The target is a GIY-YIG nuclease family protein from Austwickia.

Target sequence: MTGHVGEHPYRGFTPRAGIYSITCQRTGKTYVGCTDHLVGAMNGHRFKLANGMHPNRVMQADYDAYGDTAFDYSIHDEIAAEEYADTSIADLDALRDLWVDQLGLDEGRTY

Starting antibody Fv, numbered sequentially along each chain: VH: EVQLVESGGGLVQPGGSLRLSCAASGFDISFYRIHWVRQAPGKGLEWVAYISLFDGRIDYADSVKGRFTISADTSKNTAYLQMNSLRAEDTAVYYCARADPQDLDFPISYLDYWGQGTLVTVSS VL: DIQMTQSPSSLSASVGDRVTITCRASQDIRDDLAWYQQKPGKAPKLLIYSASSLQSGVPSRFSGSGSGTDFTLTISSLQPEDFATYYCQQYRYKPTTFGQGTKVEIK

Here is the predicted structure of the unmutated complex.
Amino acid sequence: MTGHVGEHPYRGFTPRAGIYSITCQRTGKTYVGCTDHLVGAMNGHRFKLANGMHPNRVMQADYDAYGDTAFDYSIHDEIAAEEYADTSIADLDALRDLWVDQLGLDEGRTY
Amino acid sequence: EVQLVESGGGLVQPGGSLRLSCAASGFDISFYRIHWVRQAPGKGLEWVAYISLFDGRIDYADSVKGRFTISADTSKNTAYLQMNSLRAEDTAVYYCARADPQDLDFPISYLDYWGQGTLVTVSS
Amino acid sequence: DIQMTQSPSSLSASVGDRVTITCRASQDIRDDLAWYQQKPGKAPKLLIYSASSLQSGVPSRFSGSGSGTDFTLTISSLQPEDFATYYCQQYRYKPTTFGQGTKVEIK
């Protein structure tokens, strides 16, 4: 029996968890996120930015100033949904922190 | 003014079905998350499900998985909860509530506006 | 699931009293905790989010504190409209869960 638990009316693929970043190439500022649904999280950022509704007002201002083409989305780590069930949120937070450090980000260069 | 109005509750026999509606006004549900939370008579609050159209996320409480389906119609600014195979323990006031997603990475949040609820009674 | 335990289950107080309600999480939820007020026959109303942030329109006599596993809602001077049931909610781990409630009654 295939479960319909968590199934969307829009029908998605099996979600993958992981670490991603969004960089404004014009300002050099980067957002690093960790999520249990990489495609959903990145699409949510795109949707919010495109509609002027992004909760990070600095990021929205840069989007308004420089446009969508200035923003680069990258996946850094990817965890299958099956493997994610064994991964704590604390492990994802730690992995995100490692990527913040790997990318050389400080407060002035993060969203 | 932000408002949420539930409808569709009523009396139904075990094994029956109901469809609840959550009509939103004062905001566009496409930018928010809509949750269903229920409260059995004289009891506390239990989360049931949420839908987030802007990022394609849906989830359900274990107690309702496979029986309940959440959906939305953005043209009507309305979310729905289809409840099938109802049981006595599903008897509750069902609230819809809004979350303003300040964290786009995880869909879990506090609920800033609530409807007044609709009563579902499952009794033989 | 994260268990949220409120104390006390009920209390009696007089107008003007300082009221303290506690909520304990079964594991560290950082500051991902909200407080709600519910009057009989009414929907819950958000009071506090992020453990200590006051929701717009909520009187300043309400305050929240704590982090990790132990949280407190304080009403500095109880008013007649504050007699209600209060719920905490953790929203760090799936599924989001609520405490069992604390009923604040007239002494």
């Amino acid at each position: 029996m295939t479960g319909h638990v968590g199934e969307h009316p829009y029908r998605g693929f099996t979600p993958r968890a992981g670490i991603y970043s969004i960089t404004c190439q014009r300002t050099g500022k980067t957002y690093v996120g960790c999520t249990d649904h990489l495609v959903g999280a990145m699409n949510g950022h795109r949707f919010k930015l495109a509609n002027g509704m992004h909760p990070n007002r600095v990021m929205q201002a840069d989007y308004d100033a420089y446009g969508d083409t200035a923003f680069d989305y990258s996946i850094h780590d990817e965890i299958a949904a099956e493997e994610y069930a064994d991964t704590s949120i604390a492990d994802l937070d730690a992995l995100r922190d490692l990527w913040v450090d790997q990318l050389g980000l400080d407060e002035g260069r993060t969203y | 003014e932000v408002q949420l109005v539930e409808s569709g509750g009523g009396l139904v026999q075990p094994g029956g079905s109901l469809r609840l509606s959550c009509a939103a006004s004062g905001f566009d549900i496409s930018f928010y998350r809509i949750h269903w939370v229920r409260q059995a008579p004289g009891k506390g609050l239990e989360w049931v499900a949420y839908i987030s159209l802007f990022d394609g996320r849906i989830d359900y409480a274990d107690s309702v998985k496979g029986r309940f389906t959440i959906s939305a119609d953005t043209s009507k600014n309305t979310a729905y909860l289809q409840m099938n195979s109802l049981r006595a323990e599903d008897t509750a006031v069902y609230y819809c509530a809004r979350a303003d997603p300040q964290d786009l990475d995880f869909p879990i949040s506090y609920l800033d506006y609530w409807g007044q609820g609709t009563l579902v009674t499952v009794s033989s | 699931d994260i268990q949220m335990t409120q104390s006390p289950s009920s209390l009696s107080a007089s107008v003007g009293d300082r009221v303290t309600i506690t909520c304990r999480a079964s594991q560290d939820i950082r500051d991902d905790l909200a407080w709600y007020q519910q009057k009989p026959g009414k929907a819950p109303k958000l009071l506090i989010y992020s453990a200590s942030s006051l929701q717009s329109g909520v009187p300043s006599r309400f305050s929240g504190s704590g982090s990790g596993t132990d949280f407190t809602l304080t009403i500095s001077s109880l008013q007649p409209e504050d007699f209600a049931t209060y719920y905490c909610q953790q929203y760090r781990y799936k599924p989001t869960t609520f405490g069992q409630g604390t009923k604040v009654e007239i002494k």

All structures and binding effects here are computed predictions, not measurements.

## Mutant 1

Problem: VH Asp55 lies against target Gly40, and VL Arg92 forms a salt bridge with target Asp93. Is the VH Asp55Thr, VL Arg92Met mutant predicted to bind more tightly than its parent, the starting design?

Solution: No, far less tightly. VH Thr55 still meets Gly40, but VL Met92 only grazes target Ile89 and Ala90, and VL Tyr93 leaves Ile89. Losing the charge pair is a likely cause.

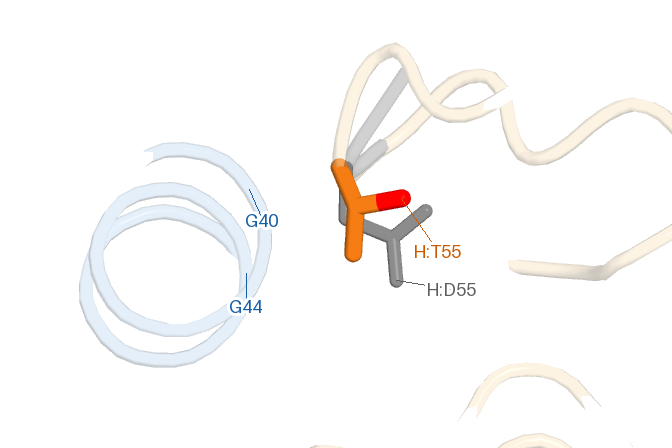
VH Asp55Thr near target Gly40 and Gly44, with the old side chain gray, the new orange and target residues blue. Here and below, any dashes link polar atoms that lie close in one sampled model; some don't hold up in repeat predictions, and the text doesn't count them.

## Mutant 2

Problem: VH Ser30 brushes target Phe47, while VH Gly56 has no stable contact. Which way does predicted affinity move with Ser30Val and Gly56His?

Solution: It stays about level, so the parent remains. VH Val30 packs against Phe47, and VH His56 skims target His37 and Asn43. A hydrogen bond lost between VH Asp105 and the target Cys34 backbone may offset these gains.

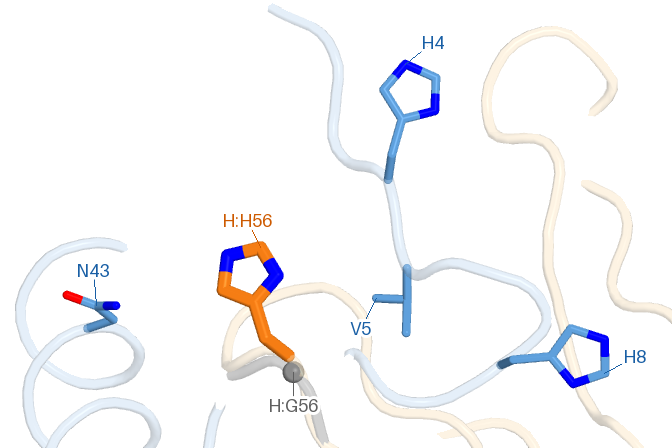
VH Gly56His with target His4, Val5, His8 and Asn43.

## Mutant 3

Problem: VH Phe31 rests on target Phe47, Asn51 and Met53, and its backbone hydrogen-bonds to Lys48. VH Pro101 grazes target Lys48 and Pro55, and VH Gln102 grazes Pro55. What affinity change is expected from Phe31Leu, Pro101Arg and Gln102Ser?

Solution: A decrease. VH Leu31 loses Asn51, while VH Arg101 reaches Met53 but brings positive charge near Lys48. The VH Asp105 bond to target Cys34 and the VL Arg30 salt bridge to target Asp93 also disappear. Repulsion and reduced packing may both contribute.

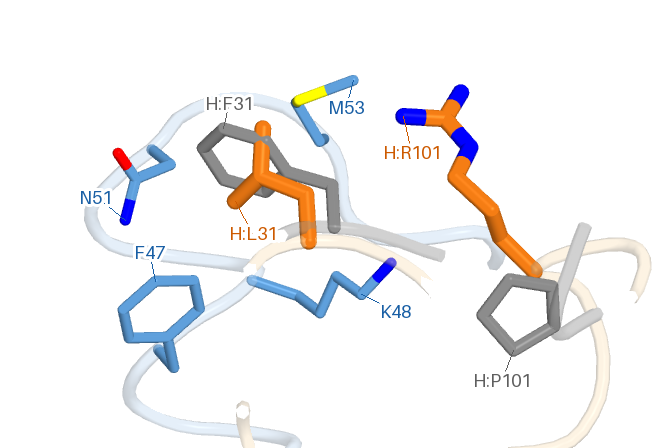
VH Phe31Leu and Pro101Arg with target Phe47, Lys48, Asn51 and Met53.

## Mutant 4

Problem: VH Phe54 covers target Gly44, Phe47 and Lys48, and VH Leu104 nestles against target His45, Lys48, His54 and Pro55. How does a mutant with Phe54Ser and Leu104Ser compare with the parent?

Solution: It is predicted to underperform badly, with no reliable binding position. Small, polar serines probably cannot replace the hydrophobic surface these residues bury.

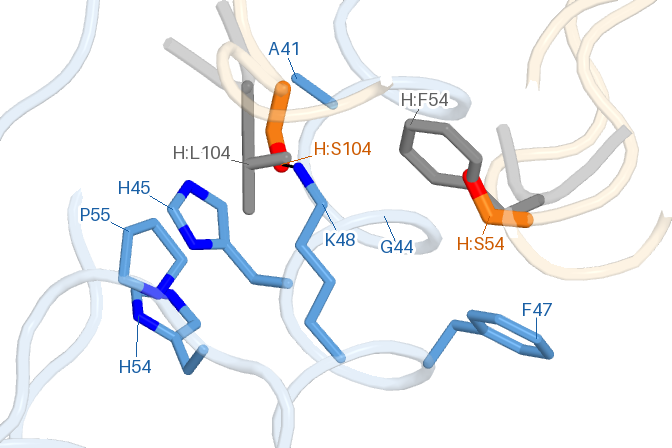
VH Leu104Ser and Phe54Ser around target Gly44, His45, Phe47 and Lys48.

## Mutant 5

Problem: VH Arg57 hydrogen-bonds to target Thr35, pairs with Asp36 and leans on His37. VL Tyr93 packs against target Ile89. Assume VH Arg57Thr and VL Tyr93Ile are introduced. Is binding predicted to drop?

Solution: No, it stays roughly level, and the parent is kept. VH Thr57 retains only His37, and VL Ile93 scarcely reaches Ile89. The binder shifts position, which may compensate for the lost polar bonds.

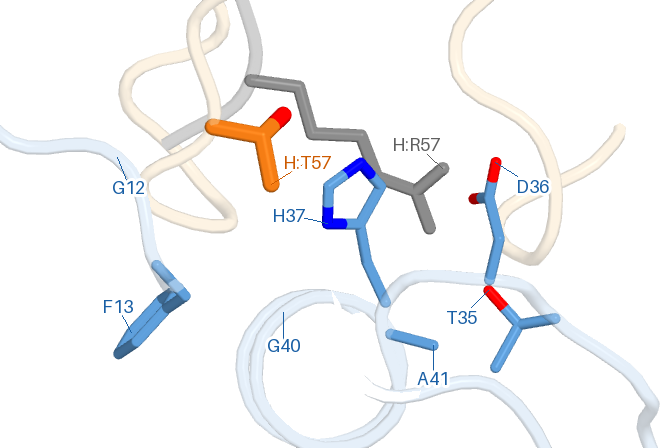
VH Arg57Thr beside target Thr35, Asp36 and His37.

## Mutant 6

Problem: VH Phe54 and Leu104 both pack around target Lys48. With Phe54His and Leu104Gly, is binding predicted to tighten?

Solution: No, it weakens greatly, and the binder cannot be placed with confidence. Histidine keeps a ring but is more polar, and glycine removes a side chain altogether, probably leaving too little hydrophobic packing.

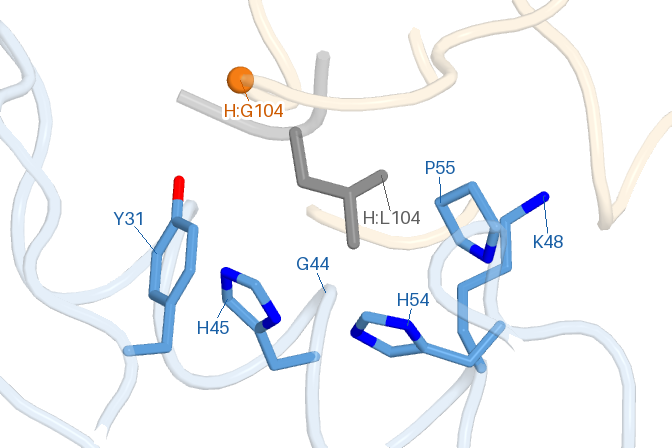
VH Leu104Gly, overlaid on the parent's pose, near target His45, Lys48, His54 and Pro55.

## Mutant 7

Problem: VH Asp59 has no lasting contact, while VH Phe54 and Leu104 press on the target helix bearing Lys48. Where does predicted affinity go with Phe54Trp, Asp59Asn and Leu104Asp?

Solution: Sharply downward, again without a dependable pose. Tryptophan may be too bulky, and burying aspartate is costly even near a lysine. This patch seems to need both fit and hydrophobicity.

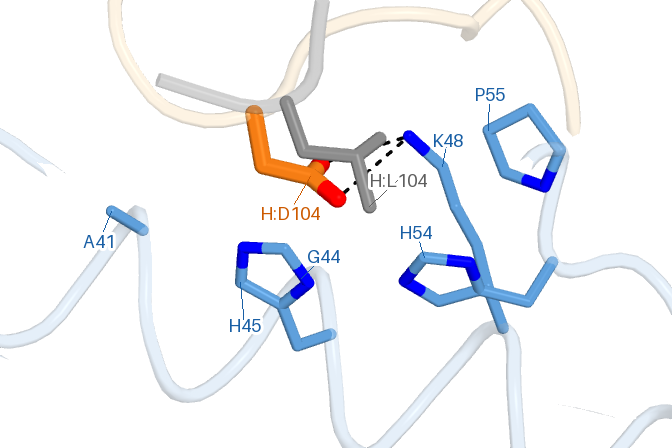
VH Leu104Asp among target His45, Lys48, His54 and Pro55.

## Mutant 8

Problem: VH Ile34 makes no steady contact, and VL Tyr93 sits against target Ile89. What is the expected affinity change with VH Ile34Thr and VL Tyr93Gly?

Solution: An increase, making this the new parent. VH Thr34 stays off the target, and VL Gly93 only brushes Ile89. VH Thr69 gains target Pro9, but VH Phe106 leaves target Cys34 and Thr35, and VH Asp105 loses its Cys34 hydrogen bond. These contacts do not explain the gain.

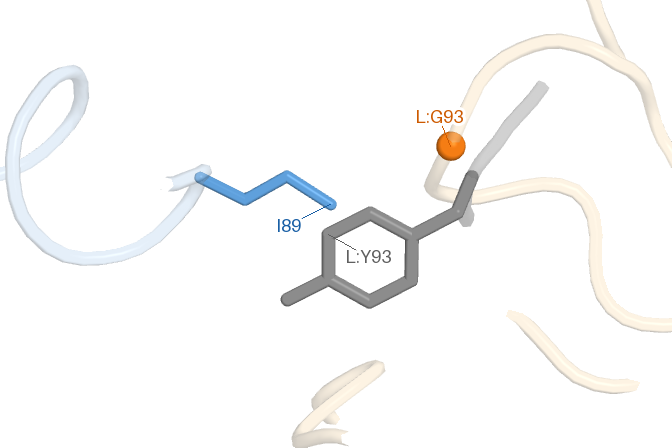
VL Tyr93Gly beside target Ile89.

## Mutant 9

Problem: VH Ser30 skims target Phe47, while VH Arg33 and Ile108 lack stable contacts. How do Ser30Phe, Arg33Thr and Ile108Pro fare against the parent?

Solution: The mutant is predicted to outperform it and becomes the parent. VH Phe30 packs against Phe47, while VH Thr33 and Pro108 stay clear. VH Asp100 gains a salt bridge with target Lys48, and VH Asp105 regains its Cys34 bond. Valine at VH 30 also packed without a net gain, so aromatic contact or indirect loop changes may matter.

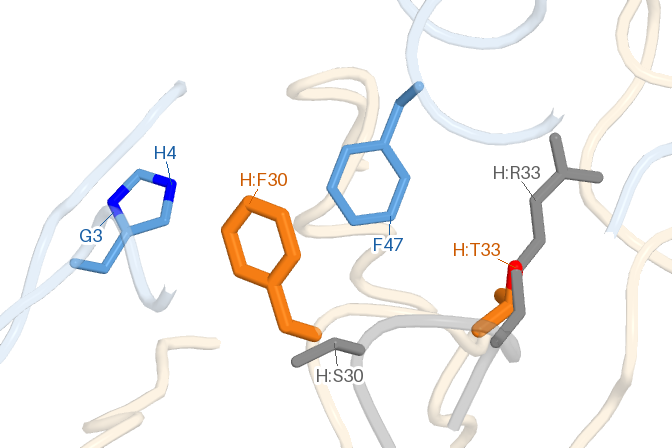
VH Ser30Phe and Arg33Thr with target Gly3, His4 and Phe47.

## Mutant 10

Problem: VH Gly56 grazes target Tyr10 and His37, and VH Gln102 grazes target Pro55. VL Arg92 lies on target Ile89 and pairs with Asp93. Given VH Gly56Arg, VH Gln102Arg and VL Arg92Glu, is binding predicted to fall?

Solution: Yes, steeply. VH Arg56 packs on Tyr10 and VH Arg102 still grazes Pro55, but VL Glu92 loses contact, and the VH Asp105 bond to target Cys34 breaks. Reversing the charge opposite Asp93 is the likeliest culprit.

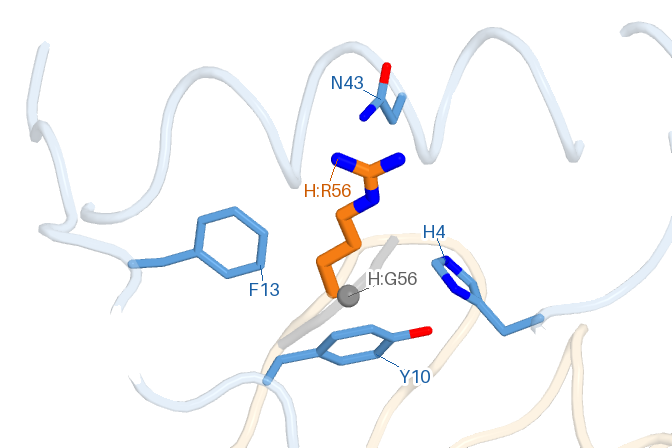
VH Gly56Arg with target His4, Tyr10, Phe13 and Asn43.

## Mutant 11

Problem: Neither VH Ser52 nor VH Ala99 steadily touches the target. Is the Ser52Gly, Ala99Ser mutant predicted to bind more tightly than the parent?

Solution: Yes, and it becomes the parent. VH Gly52 lightly touches target Tyr10, and VH Ser99 makes no steady contact. So little changes at the interface that the benefit may come through loop shape.

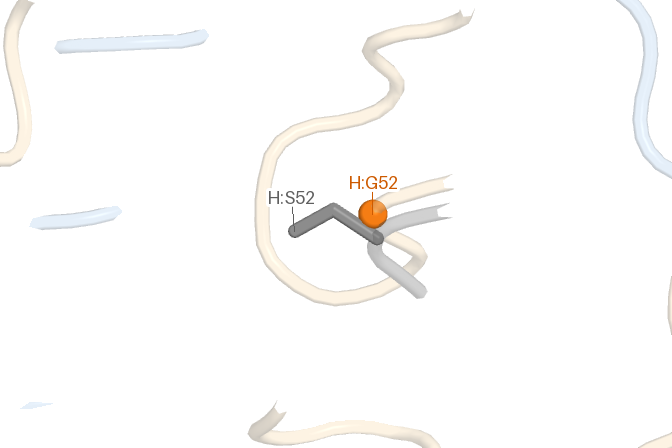
VH Ser52Gly, with no target residue close enough to draw.

## Mutant 12

Problem: VH Gln102 brushes target Pro55, and VL Arg92 engages target Ile89 and Asp93. In which direction do VH Gln102Met and VL Arg92Tyr move predicted affinity?

Solution: Downward. VH Met102 packs on Pro55 and VH Phe106 gains target Cys34 through Asp36, but VL Tyr92 only skims Ile89. VH Phe54 leaves target Lys48, and VH Asp105 loses its Cys34 hydrogen bond. Added packing apparently cannot repay these losses and the missing salt bridge.

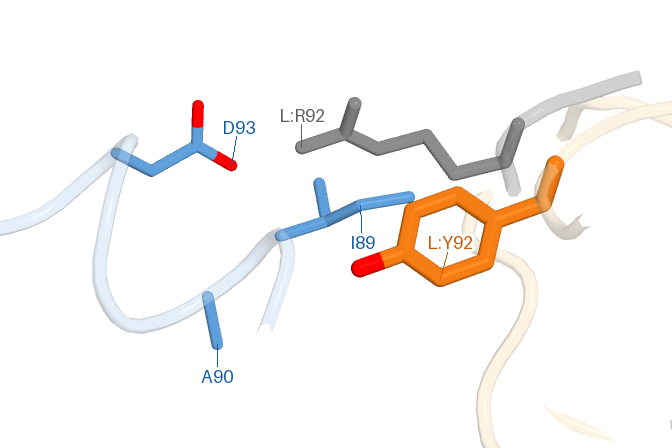
VL Arg92Tyr near target Ile89, Ala90 and Asp93.

## Mutant 13

Problem: VH Tyr32 rests on target Met53, and VH Phe54 on target Gly44 and Lys48. What should Tyr32Asn and Phe54Leu do to predicted affinity?

Solution: Lower it greatly. VH Leu54 keeps those contacts and adds target Phe47, but VH Asn32 loses Met53. Despite minor gains elsewhere, VH Leu104 leaves target His54 and Pro55, and VH Phe31 loses its Lys48 hydrogen bond. The aromatic rings may help seat neighboring loops.

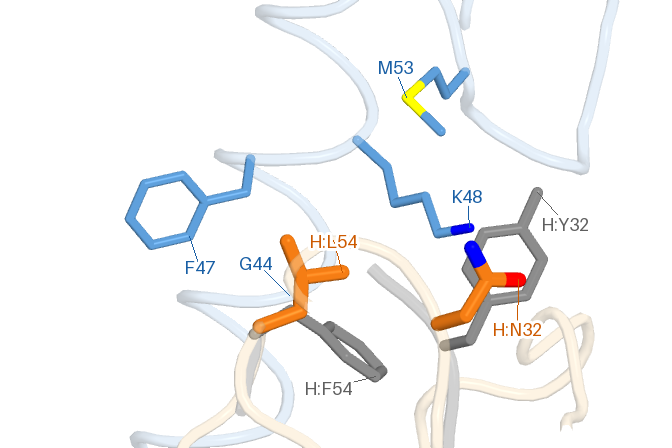
VH Phe54Leu and Tyr32Asn with target Gly44, Phe47, Lys48 and Met53.

## Mutant 14

Problem: VH Gly52 grazes target Tyr10, and VH Asp55 lies against target Gly40. How does the Gly52Tyr, Asp55Tyr mutant measure up to the parent?

Solution: It is predicted to fall far short. VH Tyr52 finds no stable partner, while VH Tyr55 packs on Gly40 and target Asn43, hydrogen-bonding to the latter's backbone. The binder shifts: VH Phe54 gains target Phe47, but VH Phe30 loses it, and VH Phe31 loses Asn51 and its Lys48 bond. The added bulk probably displaces CDR-H1.

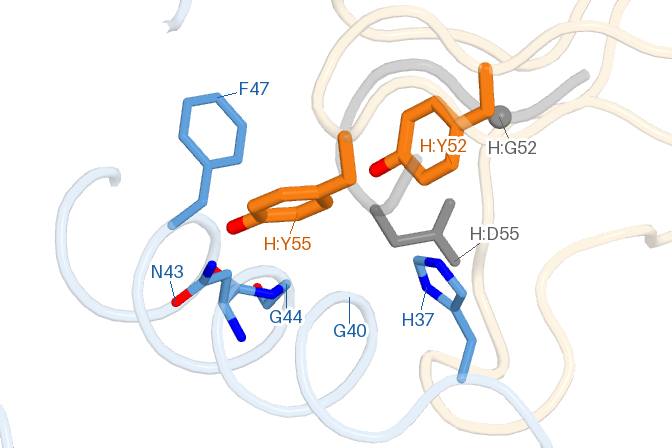
VH Asp55Tyr and Gly52Tyr near target His37, Gly40, Asn43 and Phe47.

## Mutant 15

Problem: VL Gln27 brushes target Ile89, and VL Lys94 pairs with target Asp36. Suppose Gln27Trp and Lys94Arg are introduced. Is binding predicted to drop?

Solution: Yes, markedly. VL Arg94 preserves the salt bridge, and VL Trp27 makes no steady contact. The contacts leave so large a loss unexplained.

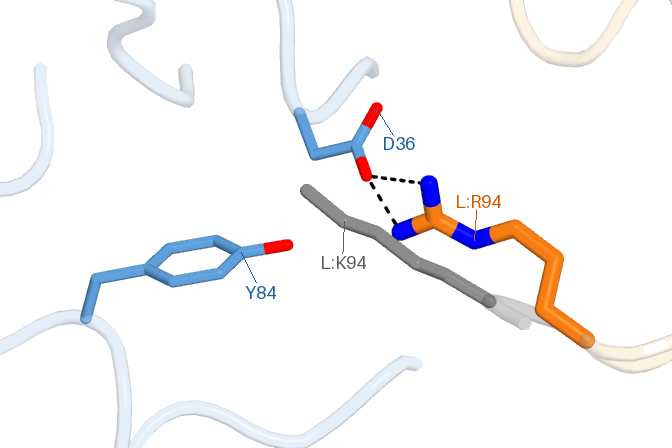
VL Lys94Arg with target Asp36 and Tyr84.

## The resulting design

Mutant 11 is the best overall, predicted to bind far better than the start, with a confidently modelled interface. It carries VH Ser30Phe, Arg33Thr, Ile34Thr, Ser52Gly, Ala99Ser and Ile108Pro, plus VL Tyr93Gly.

Final sequence: VH: EVQLVESGGGLVQPGGSLRLSCAASGFDIFFYTTHWVRQAPGKGLEWVAYIGLFDGRIDYADSVKGRFTISADTSKNTAYLQMNSLRAEDTAVYYCARSDPQDLDFPPSYLDYWGQGTLVTVSS VL: DIQMTQSPSSLSASVGDRVTITCRASQDIRDDLAWYQQKPGKAPKLLIYSASSLQSGVPSRFSGSGSGTDFTLTISSLQPEDFATYYCQQYRGKPTTFGQGTKVEIK

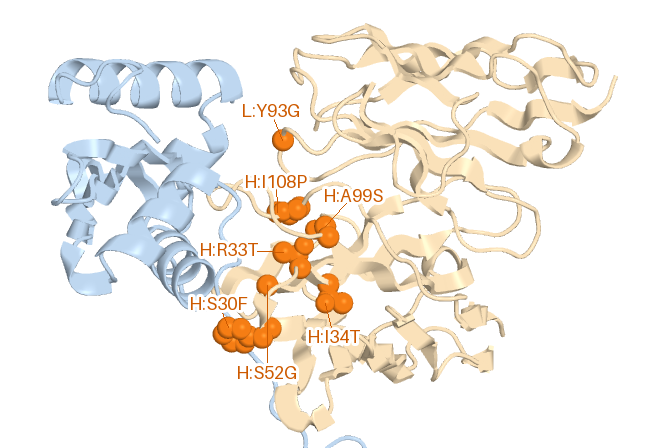
The final complex, with the target pale blue, the binder pale orange and substituted side chains as orange spheres.

## What the target wants

The predictions favor hydrophobic packing from target Gly44 to Pro55, supplied by aromatics at VH 30, 31, 32 and 54 and leucine at VH 104. VH Asp105, never substituted, hydrogen-bonds to target Tyr20, Tyr31, Cys34 and Thr35.

They also favor complementary charges: VL Arg30 and Arg92 facing target Asp93, VL Lys94 facing Asp36, and VH Asp100 facing Lys48. VH Arg57 and VL Tyr93 appear replaceable.

They disfavor removing the positive charge at VL 92, adding one near target Lys48, placing small or polar residues at VH 54 and 104, and crowding VH 52 and 55. Every substitution came with others, so these individual preferences remain inferences.